User: The target is the lipoyl-binding domain of the lipoamide acyltransferase component of the Bacillus subtilis branched-chain alpha-keto acid dehydrogenase complex.

Target sequence: IEQMTMPQLGESVTEGTISKWLVAPGDKVNKYDPIAEVMTDKVNAEVPSSFTGTITELVGEEGQTLQVGEMICKIE

Starting antibody Fv, numbered sequentially along each chain: VH: QVQLVQSGAEVKKPGSSVKVSCKASGGTSRITEDSWVRQAPGQGLEWMGGILSFDSLVNYAQKFQGRVTITADESTSTAYMELSSLRSEDTAVYYCARLEITFSSGSSITTHYEMIWGQGTTVTVSS VL: QSALTQPASVSASPGQSITISCTGTSSLFGRYGILSWYQQHPGKAPKLLIFDVSKRASGVSHRFSGSKSGNTASLTISGLQAEDEADYYCASENDNNEDVFGTGTKVTVL

This is the structural model for those sequences.
Amino acid sequence: IEQMTMPQLGESVTEGTISKWLVAPGDKVNKYDPIAEVMTDKVNAEVPSSFTGTITELVGEEGQTLQVGEMICKIE
Amino acid sequence: QVQLVQSGAEVKKPGSSVKVSCKASGGTSRITEDSWVRQAPGQGLEWMGGILSFDSLVNYAQKFQGRVTITADESTSTAYMELSSLRSEDTAVYYCARLEITFSSGSSITTHYEMIWGQGTTVTVSS
Amino acid sequence: QSALTQPASVSASPGQSITISCTGTSSLFGRYGILSWYQQHPGKAPKLLIFDVSKRASGVSHRFSGSKSGNTASLTISGLQAEDEADYYCASENDNNEDVFGTGTKVTVL
């Protein structure tokens, strides 16, 4: 029901590449749990969950580059 | 270690608004949530809302929906909480609190939490 | 609105152990590991003691421990000391993504 998006990982960063998903559909997560590793032009960073709930859908694939603000997964 | 310094005490008339600032210094994590919690005299803690740094998501307690606005200015490391249409029941100490989150990498990822609170801002609403 | 209910007060002599209960609804406590405990001395800001039910925050004495069973979470303070006299609050997140504080417990030492 809620959507999580690619966060801004640096002041000038406009996109990030999903290097690894740390969760799968059906997984239960707490807020702040790491859900993905994302690579930008300068840094790698973990992306935390913005919600507590169950992952319903992963939108981006590993290796895919997404713009800041694009949906990367769904959680309920 | 992060330090949170809040703006000074305020005395307000009913129907007016107050905006409390919370300036952070010394923080090292880019993953934070700044929360606002108030405490009326002799009462317990009451969560008002919070803002997540990494996606700018703002959550408000339903009790304050429509009266509270929480913002952050990343360039000055300052969060703000504005409460409008003040009533005598809004007399309280208003705290900001920052949760800093860090991940340790390795074969499994460990989440580390660090929380610090501001000193509090007393807001008095008198008729 | 879902509430987290705590006893109003608990007292014991120095050196004893006390347990503070925090009772919620099944919908509130069905949210995985979201539960924390805070300590507040008079005139001071709260301090995080326990997060994720049972994990101690940095610098918090091992005398503090947390647990959860069913719809009740518990904070245990062993080896009670005078400085433990304070108000204690549990906190969790409700189904509307709002943080909720418990009703608070005043701990009196002696």

Model: All structures and effects on binding described here are computed predictions, not laboratory measurements.

User: Round 1 changes L to F at position H:57, F to L at H:103 and Y to L at L:32, with H: and L: marking the antibody chains and target residues left unprefixed. H:L57 touches F51, H:F103 covers P34, E46 and P48, and L:Y32 meets K28, T52 and G53 while hydrogen-bonding to T54. What happens?

Model: A large predicted loss. The variant cannot be placed reliably on the target, so the contacts offer no explanation.

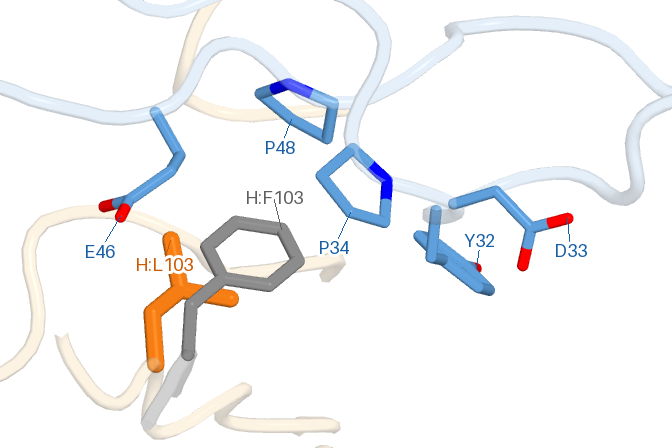
F to L at H:103, overlaid on the earlier pose near P34, E46 and P48, with the old side chain gray, the new orange and the target blue. Throughout, dashed lines are the polar contacts of just the one model drawn; the text counts only contacts that most of the models share.

User: Round 2 tries F to L at H:54, L to F at H:57 and E to D at L:93. H:F54 rests on P7, P48 and S50, and H:L57 on F51. L:E93 forms a salt bridge with K31 and a hydrogen bond with T52.

Model: This is a predicted loss. H:L54 gives up S50, H:F57 has no stable partner, and L:D93 only grazes K31 and T52. Aspartate may be too short, though any of the changes could contribute.

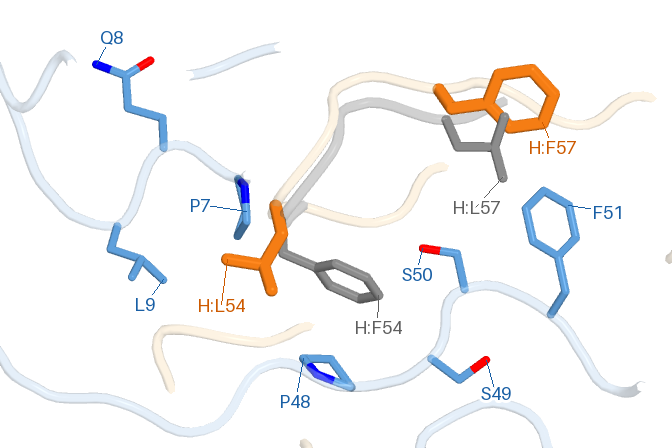
F to L at H:54 and L to F at H:57, near P7, P48, S50 and F51.

User: Round 3 makes F to W at H:103, T to V at H:111 and R to S at L:31. H:F103 covers P34, E46 and P48, H:T111 brushes Y32 and P34, and L:R31 hydrogen-bonds to the T52 backbone.

Model: The predicted loss is large. H:W103 misses P34, H:V111 holds nothing steadily, and L:S31 merely skims K28. Weakening several attachments together probably explains it.

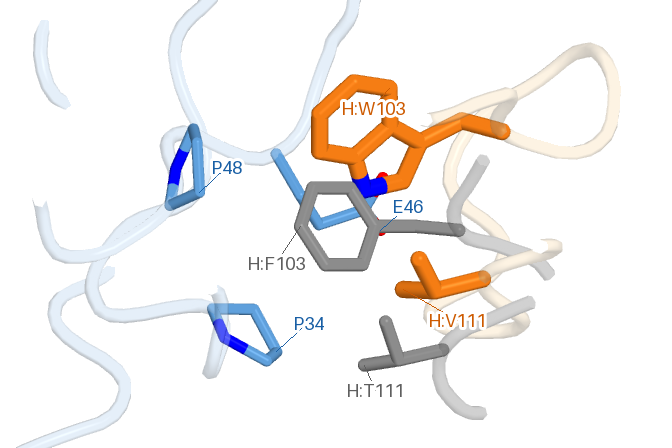
F to W at H:103 and T to V at H:111 near P34, E46 and P48, with the old binder overlaid on the new pose.

User: In round 4, I goes to L at H:31, F to V at H:54 and Y to Q at L:32. The old residues touch, respectively, P48; P7, P48 and S50; and K28 plus T52 through T54.

Model: A predicted loss follows. H:L31 keeps P48, but H:V54 lacks S50, and L:Q32 only brushes K28 and N30. Removing the aromatic rings may leave too little surface covered.

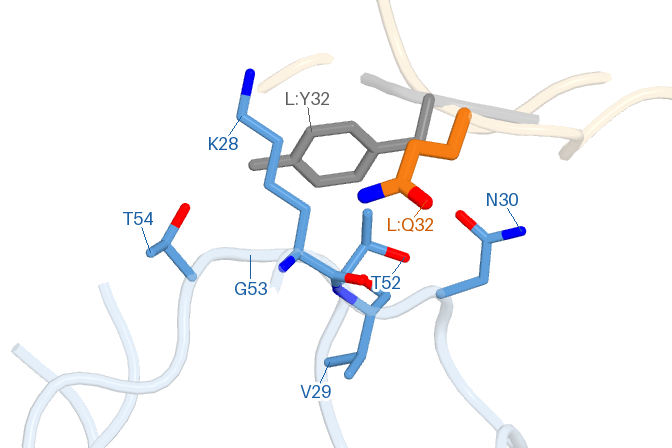
Y to Q at L:32, near K28, N30, T52 and T54.

User: Round 5 is F to Y at H:103, the ring over P34, E46 and P48. What does a hydroxyl do?

Model: The prediction is essentially unchanged. H:Y103 hydrogen-bonds to the Y32 backbone but leaves P48, and L:Y32 loses its bond to T54. These effects may cancel.

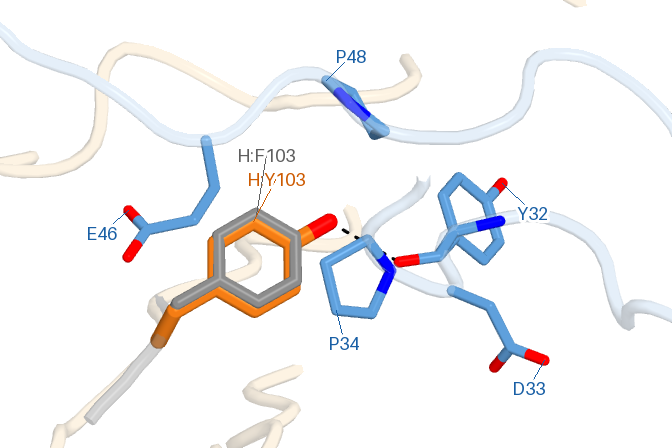
F to Y at H:103, near Y32, P34, E46 and P48.

User: Round 6 changes S to R at H:105, where serine has no lasting target contact.

Model: There is no clear predicted difference. H:R105 forms a salt bridge with E46, while H:E33 stops packing against Y32. Water competes for exposed charges, which may limit the bridge's value.

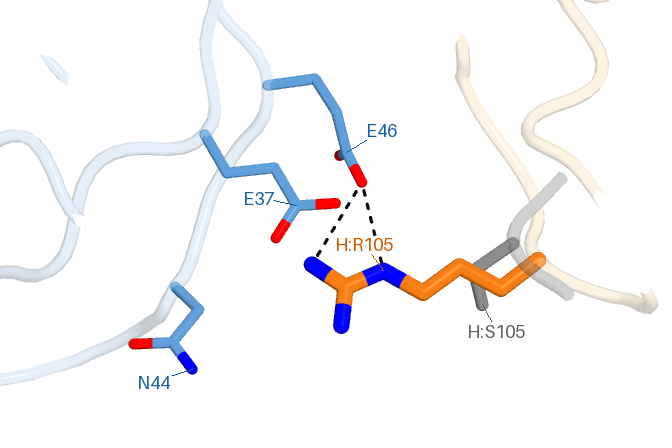
S to R at H:105, near E37, N44 and E46.

User: Round 7 puts L to Y at H:99, which leans against the target's Y32.

Model: That brings a large predicted loss, with no trustworthy pose. Perhaps a rigid ring cannot fit there. The starting sequence remains the best design so far.

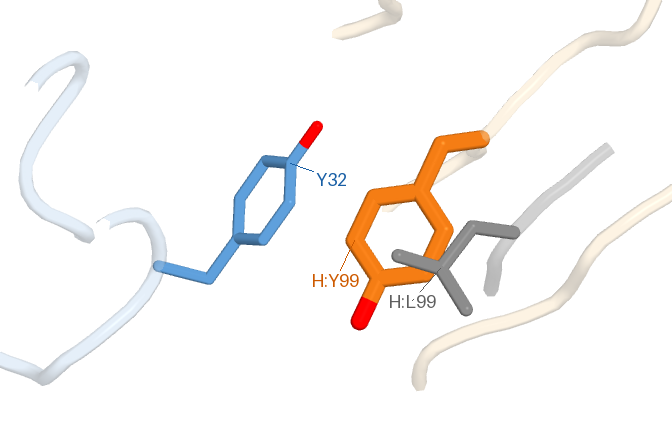
L to Y at H:99, beside the target's Y32.

User: Round 8 combines T to K at H:111, Y to L at H:113 and F to I at L:29. H:T111 brushes Y32 and P34, H:Y113 touches Y32, and L:F29 has no steady partner.

Model: A predicted gain, and all three changes carry forward. H:K111 hydrogen-bonds to the K31 backbone, lies along Y32 and forms a salt bridge with D33. H:L113 keeps Y32 and L:I29 stays off the target, while L:Y32 lets go of G53 and T54. Lysine's greasy stem and charged tip seem well matched to this site, although its effect is not isolated.

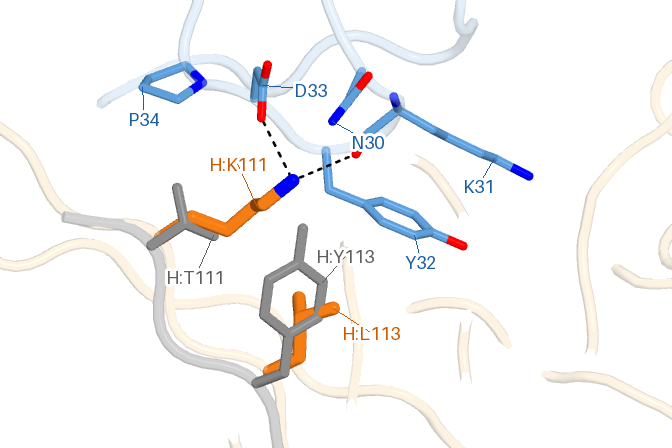
T to K at H:111 and Y to L at H:113, near K31, Y32 and D33.

User: Round 9 has D to V at H:55, S to R at H:105 and N to Q at L:97. H:D55 hydrogen-bonds to S50, H:S105 is unengaged, and L:N97 touches F51.

Model: The result is a predicted gain, making this the best design so far. H:V55 settles against P7, H:R105 bridges to E37 and E46, and L:Q97 retains F51. H:F54 shifts from S50 toward P7 and forms a backbone-to-backbone hydrogen bond with Q8. Arginine alone was neutral earlier, so the nonpolar valine may matter, but the credit cannot be divided.

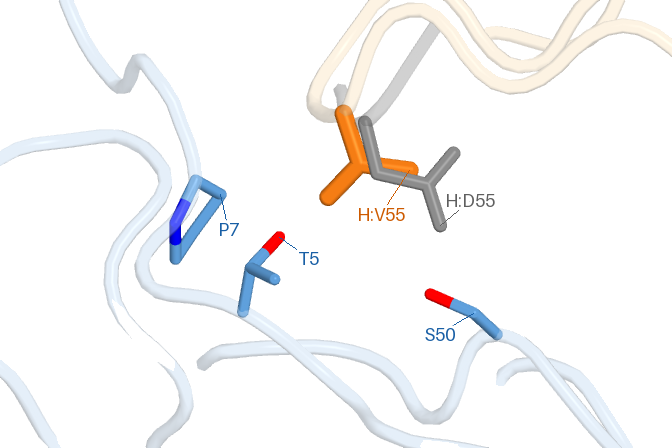
D to V at H:55, near T5, P7 and S50.

User: Round 10 tries V to F at H:55, I to V at H:101 and D to N at L:52. H:V55 touches P7 and H:I101 touches Y32. L:D52 hydrogen-bonds to N30 but sits near the like-charged D33.

Model: Together they give a predicted loss. H:F55 moves to P48 and S50, H:V101 keeps Y32, and L:N52 hardly reaches N30. The Q8 backbone bond disappears, as do the contacts of H:L52 with S50 and H:L57 with F51, suggesting that the bulky ring disturbs its loop.

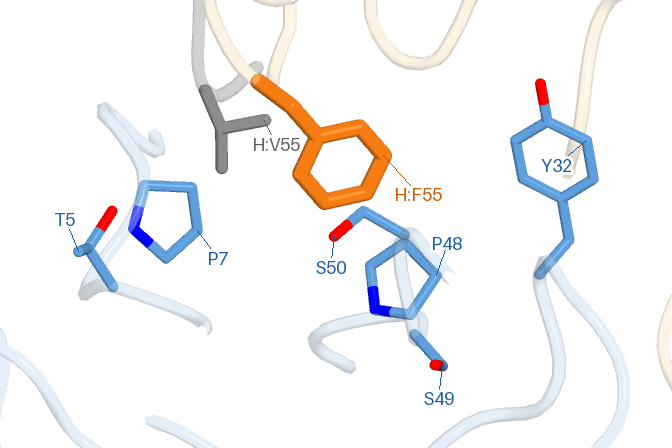
V to F at H:55, near P7, P48 and S50.

User: Round 11 makes L to F at H:57, F to L at H:103 and I to L at H:109. H:L57 meets F51, H:F103 covers P34, E46 and P48, and H:I109 spans L22, P34 and E46.

Model: It comes out as a predicted loss. H:F57 and H:L103 keep those partners, H:L109 drops E46, and H:R30 gains a salt bridge with E11. The contacts do little to explain the result.

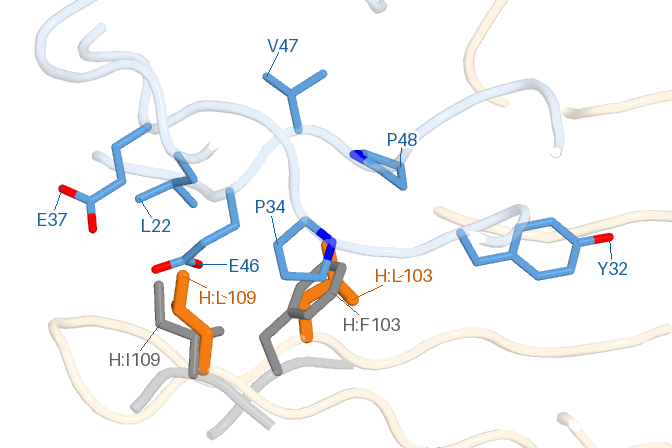
F to L at H:103 and I to L at H:109, near L22, P34, E46 and P48.

User: Round 12 changes V to S at H:55, L to Q at H:57 and L to R at H:99, which touch P7, F51 and Y32, respectively.

Model: The model returns a predicted loss. H:Q57 and H:R99 retain their neighbors, but H:S55 only grazes S50, and H:F54 trades P7 and the Q8 bond for Y32 and S50. Polar groups probably suit these nonpolar contacts less well.

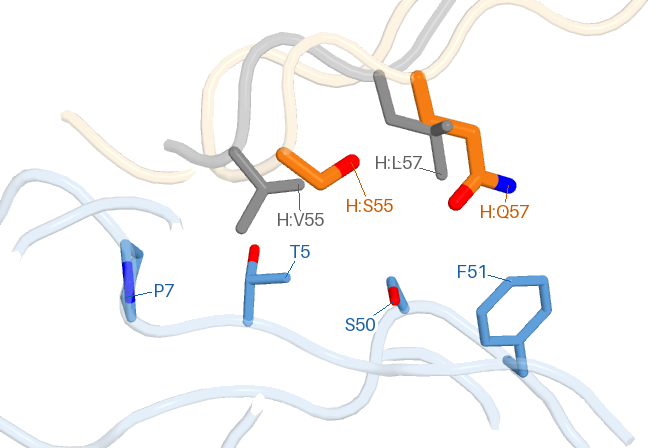
L to Q at H:57 and V to S at H:55, near P7, S50 and F51.

User: Round 13 brings R to G at H:30, L to F at H:57 and L to I at H:113. The old side chains rest against G10, F51 and Y32, in that order.

Model: A predicted loss. H:G30 and H:F57 make no steady contact, and H:I113 only skims Y32, so reduced packing is a plausible cause.

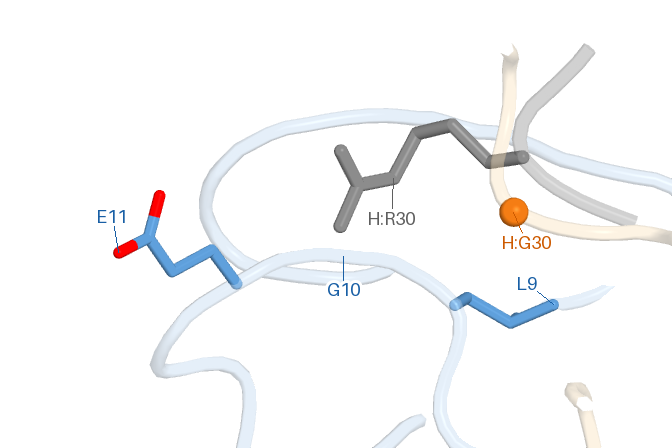
R to G at H:30, near L9, G10 and E11.

User: Round 14 tests F to Y at H:103, I to V at H:109 and G to I at L:33. H:F103 covers P34, E46 and P48, H:I109 spans L22, P34 and E46, and the L:G33 backbone hydrogen-bonds to N30.

Model: Predicted binding stays about level, so nothing carries forward. H:Y103 again exchanges P48 for the Y32 backbone bond, and H:V109 keeps only P34. L:I33 preserves the N30 bond, which needs no side chain. The new bond may offset the lost packing.

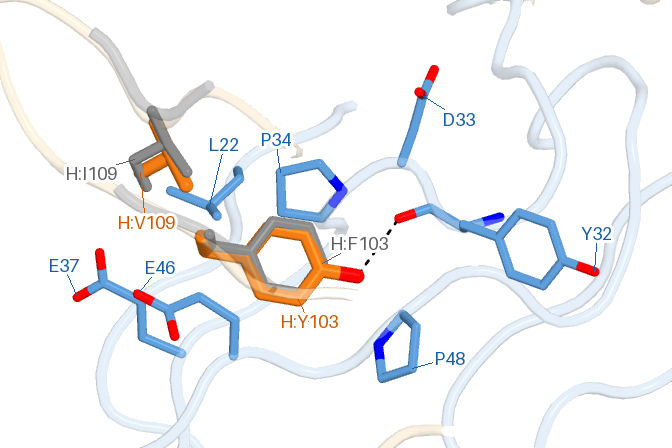
F to Y at H:103 and I to V at H:109, near L22, Y32, P34, E46 and P48.

User: Round 15 is I to F at H:31, where isoleucine touches P48.

Model: This yields a predicted gain and is kept. H:F31 reaches P7, L9, A45, E46 and P48. H:R30 now also leans on L9, H:I101 on P48 and H:F103 on D33. The ring apparently fills a largely nonpolar patch that isoleucine, and leucine in round 4, reach only at P48.

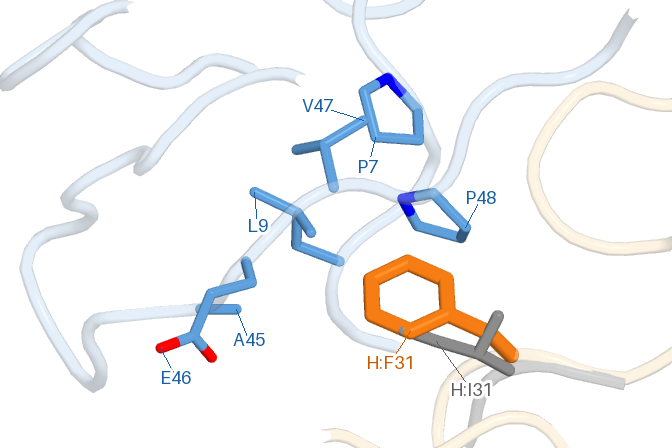
I to F at H:31, among P7, L9, A45, E46 and P48.

User: Round 16 changes Q to D at L:97, which lies against F51.

Model: The prediction hardly moves. L:D97 keeps F51 but approaches the like-charged E2, apparently at little cost. Glutamine stays.

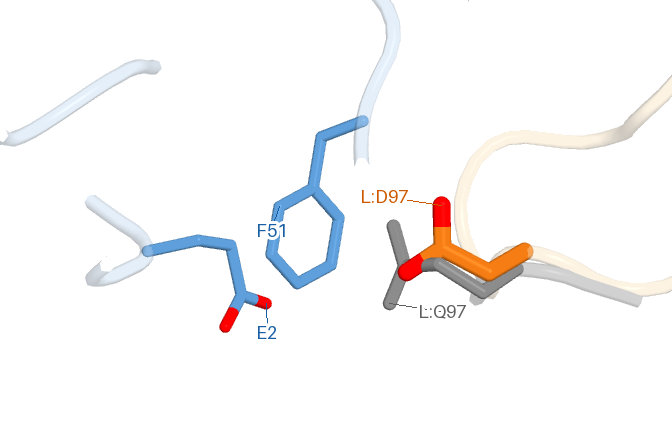
Q to D at L:97, near E2 and F51.

User: Which design is best overall?

Model: The round 15 design, which includes the changes from rounds 8 and 9. It shows a large predicted gain over the start, with a confidently modelled interface.

Its sequence: VH: QVQLVQSGAEVKKPGSSVKVSCKASGGTSRFTEDSWVRQAPGQGLEWMGGILSFVSLVNYAQKFQGRVTITADESTSTAYMELSSLRSEDTAVYYCARLEITFSRGSSITKHLEMIWGQGTTVTVSS VL: QSALTQPASVSASPGQSITISCTGTSSLIGRYGILSWYQQHPGKAPKLLIFDVSKRASGVSHRFSGSKSGNTASLTISGLQAEDEADYYCASENDNQEDVFGTGTKVTVL

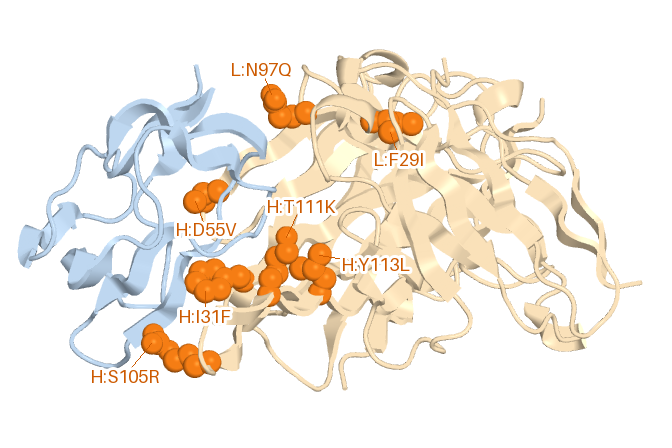
The final complex, with the target pale blue, the binder pale orange and side chains that differ from the start as orange spheres.

User: What does this target want from a binder?

Model: The predictions favor nonpolar cover around P7, L9 and P48. Phenylalanine at H:31 has the clearest support, alongside H:F54 and a compact H:V55. The target's Y32 is surrounded by aliphatic side chains at H:99, H:101 and H:113, while P34 and E46 take phenylalanine or tyrosine at H:103.

Around these sit complementary charges: H:K111 for D33, H:R105 for E37 and E46, and H:E33 and L:E93 for K31. N30 is held by L:D52 and the L:33 backbone.

The predictions argue against tyrosine at H:99. Less certainly, since these come only in combinations, they disfavor phenylalanine at H:55 or H:57, smaller residues at H:54 or L:93, and removing the ring at H:103 or L:32. An added hydrogen bond or salt bridge alone does not ensure a predicted gain.